A minibinder for Rab-20

The target was Ras-related protein Rab-20 from Hyloidea, a member of the Rab family of small GTPases. Its binding site comprised an exposed strand edge, an adjoining patch of aromatic and aliphatic side chains, and the surrounding loops.

Target sequence: MMKKPDLKVVLLGDMNVGKTSLLHRYMERRFQDTVSTVGGAFYLKQWGPYNISIWDTAGREQFHGLGSMYCRSASVIILTYDVCNMQSLVELEDRFLDLTDTASDDCIFAVVGNKIDLTDDLEAAESDGERLRRGSATKLRKQVHTEDAIALYKRIMKYRMVDEIHAPAADKMCFETSAKNGYNVDLLFESVFNMVIPLIVKKKANGPDDTVNLAQNHHVKKAKSGCC

Starting binder, 77 residues: GMRVEIEKKTDYIVIATIYDDDTGDEEVLKFVSDTPERSLDGVEYILSDFLDAKGYSIDIDYDPDTDDIDVEVWPNN

Co-folded model of the target and the binder:
Amino acid sequence: MMKKPDLKVVLLGDMNVGKTSLLHRYMERRFQDTVSTVGGAFYLKQWGPYNISIWDTAGREQFHGLGSMYCRSASVIILTYDVCNMQSLVELEDRFLDLTDTASDDCIFAVVGNKIDLTDDLEAAESDGERLRRGSATKLRKQVHTEDAIALYKRIMKYRMVDEIHAPAADKMCFETSAKNGYNVDLLFESVFNMVIPLIVKKKANGPDDTVNLAQNHHVKKAKSGCC
Amino acid sequence: GMRVEIEKKTDYIVIATIYDDDTGDEEVLKFVSDTPERSLDGVEYILSDFLDAKGYSIDIDYDPDTDDIDVEVWPNN
Repeated sequence: MMKKPDLKVVLLGDMNVGKTSLLHRYMERRFQDTVSTVGGAFYLKQWGPYNISIWDTAGREQFHGLGSMYCRSASVIILTYDVCNMQSLVELEDRFLDLTDTASDDCIFAVVGNKIDLTDDLEAAESDGERLRRGSATKLRKQVHTEDAIALYKRIMKYRMVDEIHAPAADKMCFETSAKNGYNVDLLFESVFNMVIPLIVKKKANGPDDTVNLAQNHHVKKAKSGCC
Repeated sequence: GMRVEIEKKTDYIVIATIYDDDTGDEEVLKFVSDTPERSLDGVEYILSDFLDAKGYSIDIDYDPDTDDIDVEVWPNN
């Protein structure tokens, strides 16, 4: 009867790192185009027997007032940067990490380097044919390398006070993705979803609250049906 | 106070607009589902979590026979 999400996934990252492109590629683009949102987008995905909510923030100033609410009770946080922009990695720590304080205690973190490969090769390849650039072109330069992402992941685990021997291995939680060819897009989301299933099962077995949302249930009782 | 308007654009897409009457701010949220459900339960859950952090509660009453959506928002006190 009632369908409430089993899992909350939050994508964080600065404007223009391509968070929405990852979701469009994974979700098969049924919803492309209609309305640009100012605040954010939420995706409801049925994954096997599980209902997953995916929260895609705007990544702009509107985000600043709402960031910690976005991460509230999240099971997964996907920190997204642009591999061609070192500042986008730096901002994950400086501007976004403290918003995650409201996440679930056993929240899983992934660090994802999104690649704007349409701007690398195929956008630059032009519509009129194959044109290769010599190695002197700096457009194709990767600024953020895997070791930078791994170092950030380890600082995140320290920030979360997760014992190093109990934290998921950094090399399994750092991904580089390409929306253009789909490289690692399915791998990212499927890996993350599989990692959290045991946590969901454990919480249900050990006595999660049966009360769904105390504030709503306490308040609503069939409505002041007399409200006209 | 806060007001929320909800529009079902398609079986897959719902738009919610949140008005903060005190600041004049307006937030437009888009909800996309991969299942064509007529129930707004997932949307209500997300919105209630969203608004609870702002000190508000929400109730959404959806009539699948008429597609009418009634929204009620109130402070948590």

The binder's third strand paired with the target backbone from Gly39 to Leu44, while its first helix lay across the target's Phe42, Trp55 and Met69. Every structure and expected outcome described here was a computational prediction, with no assay behind it. Each trial edited the best binder so far, called the current lead, and was compared with it.

The first trial put histidine in place of Ser33, which touched the target's Leu44, and lysine in place of Phe50, which rested on its Met69 and Tyr70. The pair was expected to make little difference. His33 kept its contact, Lys50 hydrogen-bonded to Tyr70, and the binder shifted. The new bond may have offset lost packing.

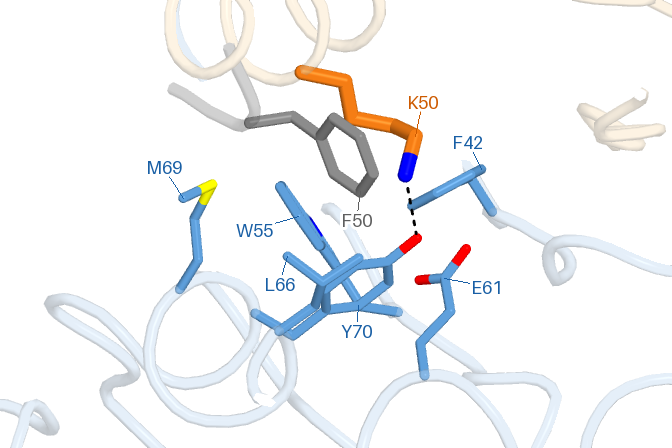
Lysine in place of Phe50 near target Met69 and Tyr70, with the old side chain gray, the new orange and target residues blue. Here and below, any dashes link polar atoms that lie close in one sampled model; the text goes by what most predictions agree on, which may be fewer bonds.

Next came proline in place of Val32, whose backbone paired with the target's Phe42 and Leu44, and threonine in place of Asp34, a loop residue salt-bridged to its Lys45. These edits were expected to hurt. Pro32 lost the strand pairing, and Thr34 made no lasting contact. Proline lacks an amide hydrogen and threonine a charge, so either could have been responsible.

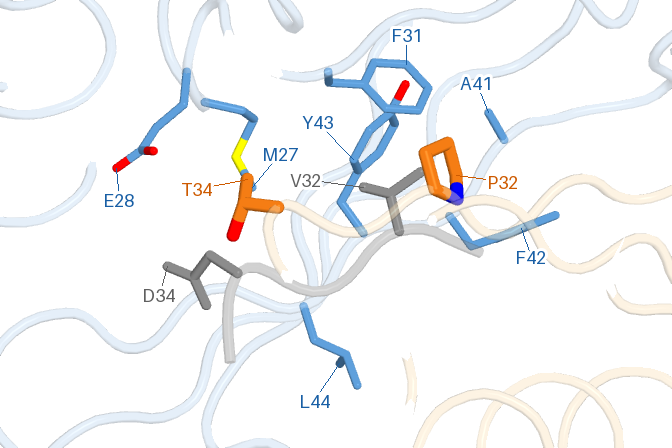
Proline and threonine in place of Val32 and Asp34, near target Ala41, Phe42, Tyr43 and Leu44.

The third trial placed histidine at Val28, which paired with the target's Gly39. No appreciable change was expected. His28 added contact with the target's Val38 and kept the backbone bond, which probably depended little on the side chain.

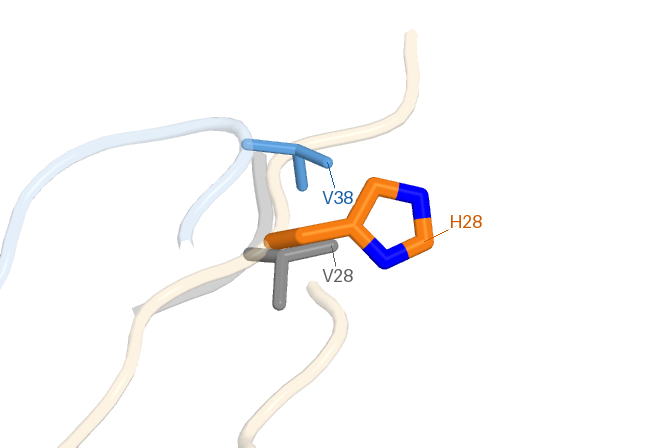
Histidine in place of Val28, beside target Val38.

On the same strand, arginine went in place of Glu27, which only grazed the target, and glutamine in place of Lys30, which met its Val35 and Thr37. The expected effect was neutral. Arg27 hydrogen-bonded to the target's Gly39, while Gln30 preserved the backbone pairing with its Gly40 and Phe42, again suggesting that the backbone mattered most here.

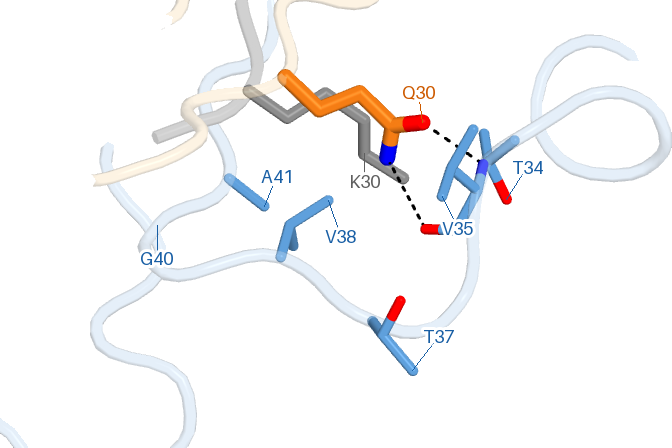
Glutamine in place of Lys30, near target Thr34, Val35, Thr37 and Val38.

The fifth trial tested isoleucine in place of Tyr45, a helix residue lying against the target's Lys4 and Pro5. It was expected neither to help nor to hurt. Ile45 reached only Pro5, so the ring's wider contact seemed dispensable.

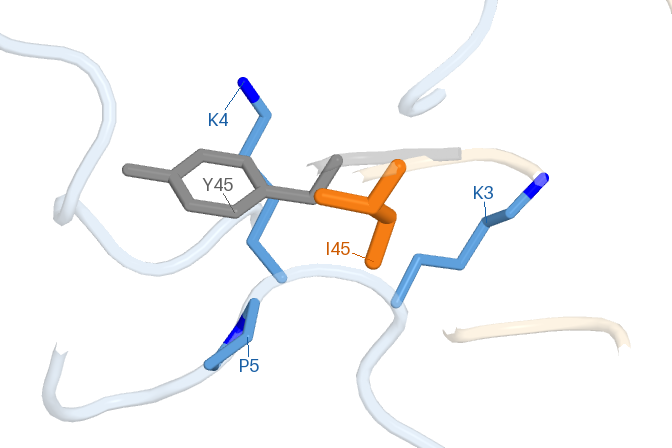
Isoleucine in place of Tyr45, near target Lys3, Lys4 and Pro5.

Still on the starting design, leucine went in place of Lys54, a helix residue touching the target's Leu66. This edit was expected to help, and the variant became the current lead. Leu54 met the same partner, probably suiting that nonpolar surface better than a side chain ending in a charge.

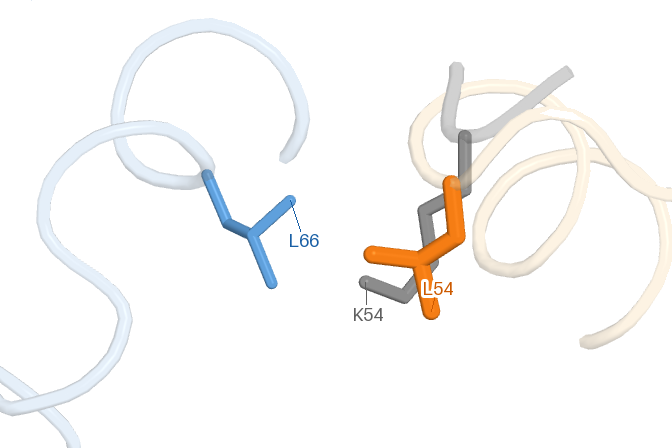
Leucine in place of Lys54, beside target Leu66.

The seventh trial combined isoleucine in place of Glu37, a loop residue touching the target's Met1 and Met2, with tryptophan in place of Ile46, which sat on its Phe42, Leu44 and Trp55. The combination was expected to hurt badly. Ile37 retained Met2, and Trp46 exchanged Leu44 for the target's Leu66. The binder moved, losing salt bridges to the target's Lys8 and Lys45, perhaps because the indole was too bulky for the center of the interface.

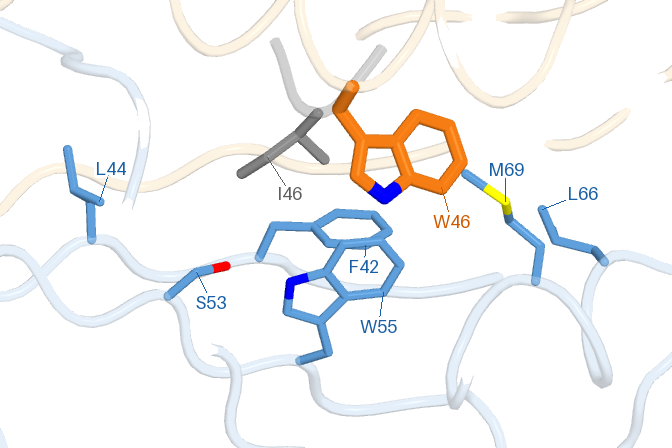
Tryptophan in place of Ile46, among target Phe42, Leu44, Trp55 and Leu66.

Phenylalanine in place of Tyr45 then removed a hydroxyl from the ring beside the target's Lys4 and Pro5. Binding was expected to stay about level. Phe45 kept both partners and added the target's Met2, implying that the hydroxyl contributed little.

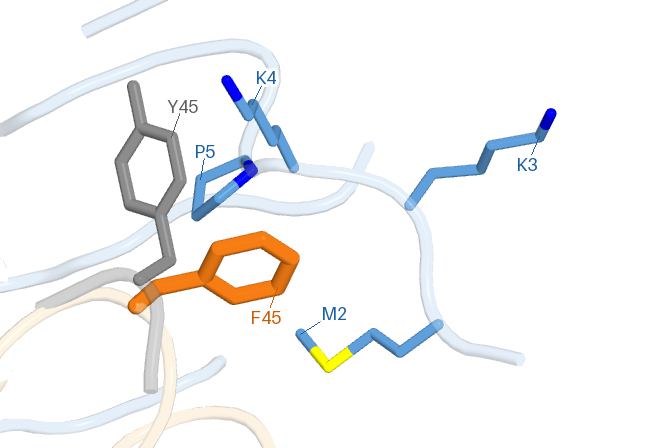
Phenylalanine in place of Tyr45, near target Met2, Lys4 and Pro5.

The ninth trial put methionine in place of Glu27, which in the current lead formed a salt bridge with the target's Arg60 and touched its Phe63. Little change was expected. Met27 lay against the target's Leu66 instead, possibly an even exchange of interactions.

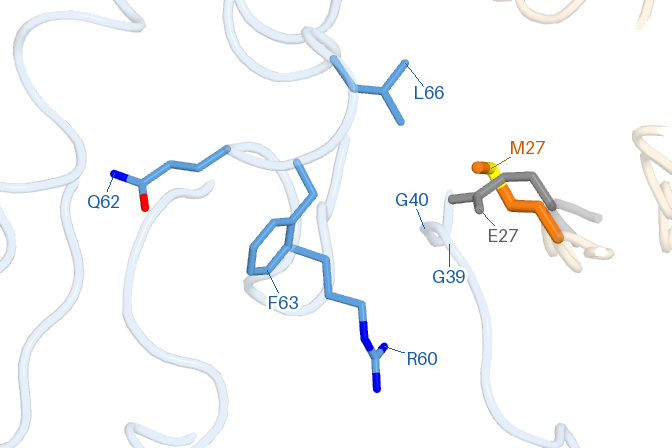
Methionine in place of Glu27, near target Arg60, Phe63 and Leu66.

The tenth trial introduced lysine in place of Asp25, a strand residue without a steady partner, and glutamate in place of Asp49, which touched the target's Trp55 and formed salt bridges with its Lys8 and Arg72. Together they were expected to help, and both were carried forward. Lys25 lay against the target's Gln62 and Phe63, and the binder's Ile18 and Asp20 also met Phe63. Glu49 kept only Arg72. Better coverage of the Phe63 loop was a plausible cause, though neither edit was tried alone.

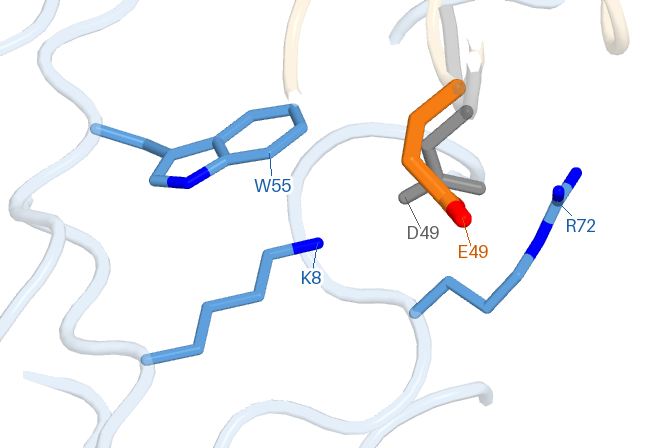
Glutamate in place of Asp49, near target Lys8, Trp55 and Arg72.

Phenylalanine next went in place of Glu37, now without a steady contact, and isoleucine in place of Phe50, which touched the target's Leu66, Met69 and Tyr70. The pair was expected to help and joined the current lead. Phe37 covered the target's Leu44, Ile50 added its Phe42 to the earlier partners, and the binder's Asp41 reached the target's amino terminus. Broader nonpolar packing apparently outweighed the loss of Glu49's salt bridge, although the credit could not be divided.

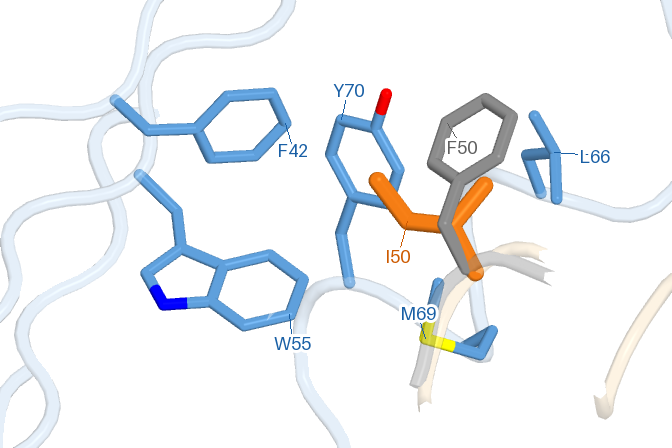
Isoleucine in place of Phe50, among target Phe42, Leu66, Met69 and Tyr70.

The twelfth trial put tyrosine in place of Phe31 and methionine in place of Ile46. Both old residues touched the target's Phe42, and Ile46 also met its Trp55. The edits were expected to hurt. Those contacts survived, and Met46 added the target's Leu44, though a few contacts elsewhere lapsed. This gave no clear explanation, but burying a hydroxyl or ordering a flexible chain may have carried a cost.

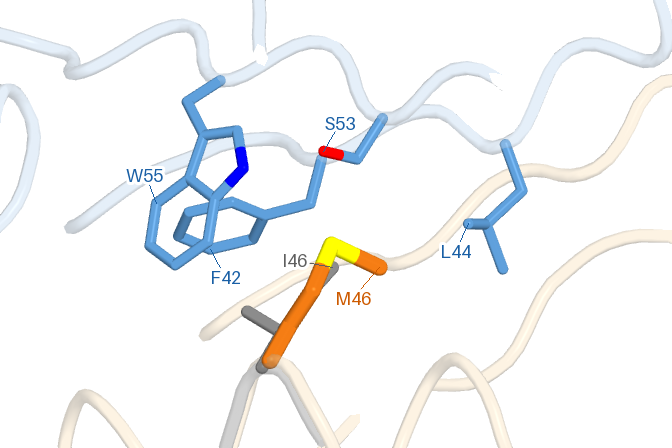
Methionine in place of Ile46, near target Phe42, Leu44 and Trp55.

Glutamine in place of the binder's Met2, which touched the target's Phe63, was then paired with methionine in place of Asp34, the partner of its Lys45 and Gln46. This was expected to hurt. The binder's Gln2, Asp20 and Lys25 all lacked contact with Phe63. Met34 kept its backbone pairing but lost the salt bridge and the hydrogen bond to Gln46. Either set of losses could have mattered.

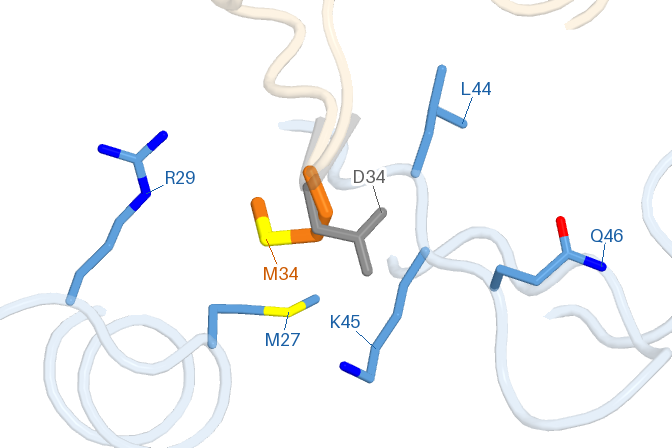
Methionine in place of Asp34, near target Met27, Lys45 and Gln46.

The fourteenth trial used isoleucine in place of the binder's Met2, beside the target's Phe63, and threonine in place of Gly42, which skimmed its Lys3 and Leu44. No net effect was expected. Ile2 lost Phe63, while Thr42 hydrogen-bonded to the Lys3 backbone and touched the target's Pro5 and Leu44. Gain and loss may have canceled.

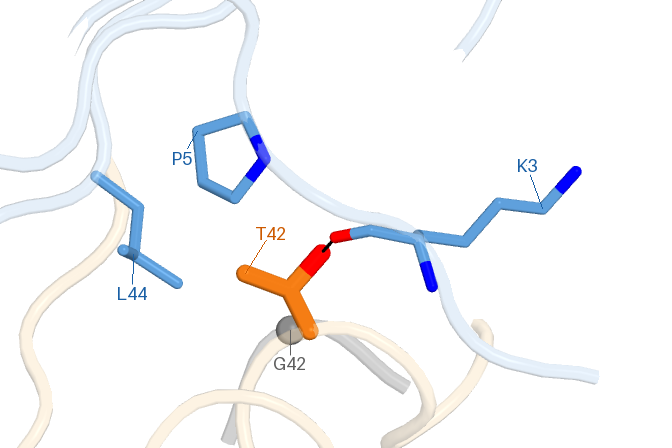
Threonine in place of Gly42, near target Lys3, Pro5 and Leu44.

Glutamate in place of Asp34 lengthened the acid facing the target's Lys45. It was expected to leave binding much as it was. Glu34 preserved the salt bridge and the hydrogen bonds to the target's Leu44 and Gln46, suggesting that the carboxylate mattered more than its reach.

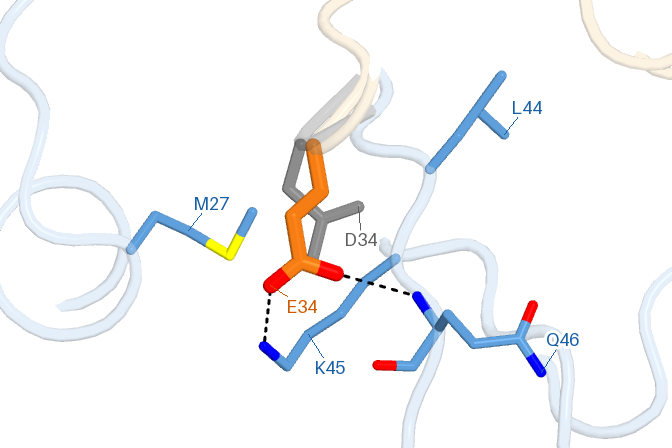
Glutamate in place of Asp34, near target Leu44, Lys45 and Gln46.

The sixteenth trial put tyrosine in place of Ile46, seated on the target's Phe42 and Trp55, and histidine in place of Glu49, which brushed its Trp55 and Met69. The pair was expected to hurt severely. Tyr46 hydrogen-bonded to the target's Ser53 but left Phe42, while His49 made only marginal contact. As with tryptophan, a large ring probably fitted poorly at position 46, though histidine may have contributed.

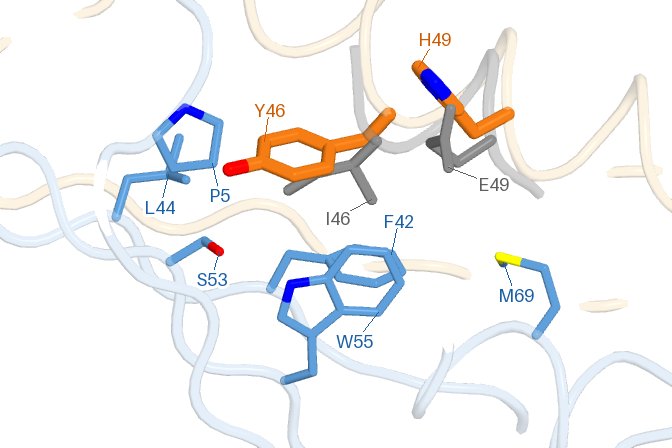
Tyrosine and histidine in place of Ile46 and Glu49, near target Phe42, Ser53, Trp55 and Met69.

The best design overall came from the eleventh trial. It carried Lys25, Phe37, Glu49, Ile50 and Leu54, which together were expected to help greatly relative to the start.

Its sequence: GMRVEIEKKTDYIVIATIYDDDTGKEEVLKFVSDTPFRSLDGVEYILSEILDALGYSIDIDYDPDTDDIDVEVWPNN

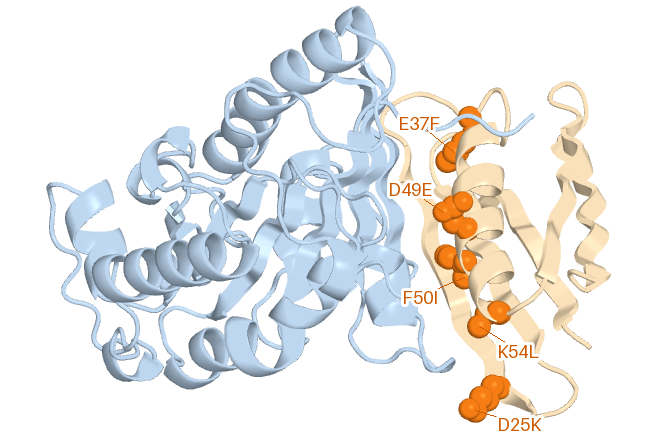
The final complex, with the target pale blue, the binder pale orange and side chains differing from the start as orange spheres.

The predictions favored a binder that paired with the target's strand edge through the backbones of positions 28, 30, 32 and 34, with an acid at 34 facing the target's Lys45. Beside that strand, they favored Phe31 and moderately sized aliphatic residues, Ile46, Ile50 and Leu54, over the target's Phe42, Trp55, Leu66, Met69 and Tyr70. Only leucine at 54 showed its benefit in isolation. Paired edits supported an aromatic residue at 37 against the target's Leu44, and coverage of its Phe63 by Lys25 and neighbors.

Binder positions 27, 28, 30 and 45 tolerated the side chains tried. The predictions disfavored variants with proline in the paired strand, no charge at 34, tyrosine at 31, or methionine and especially large rings at 46, although each of those edits was seen only alongside another.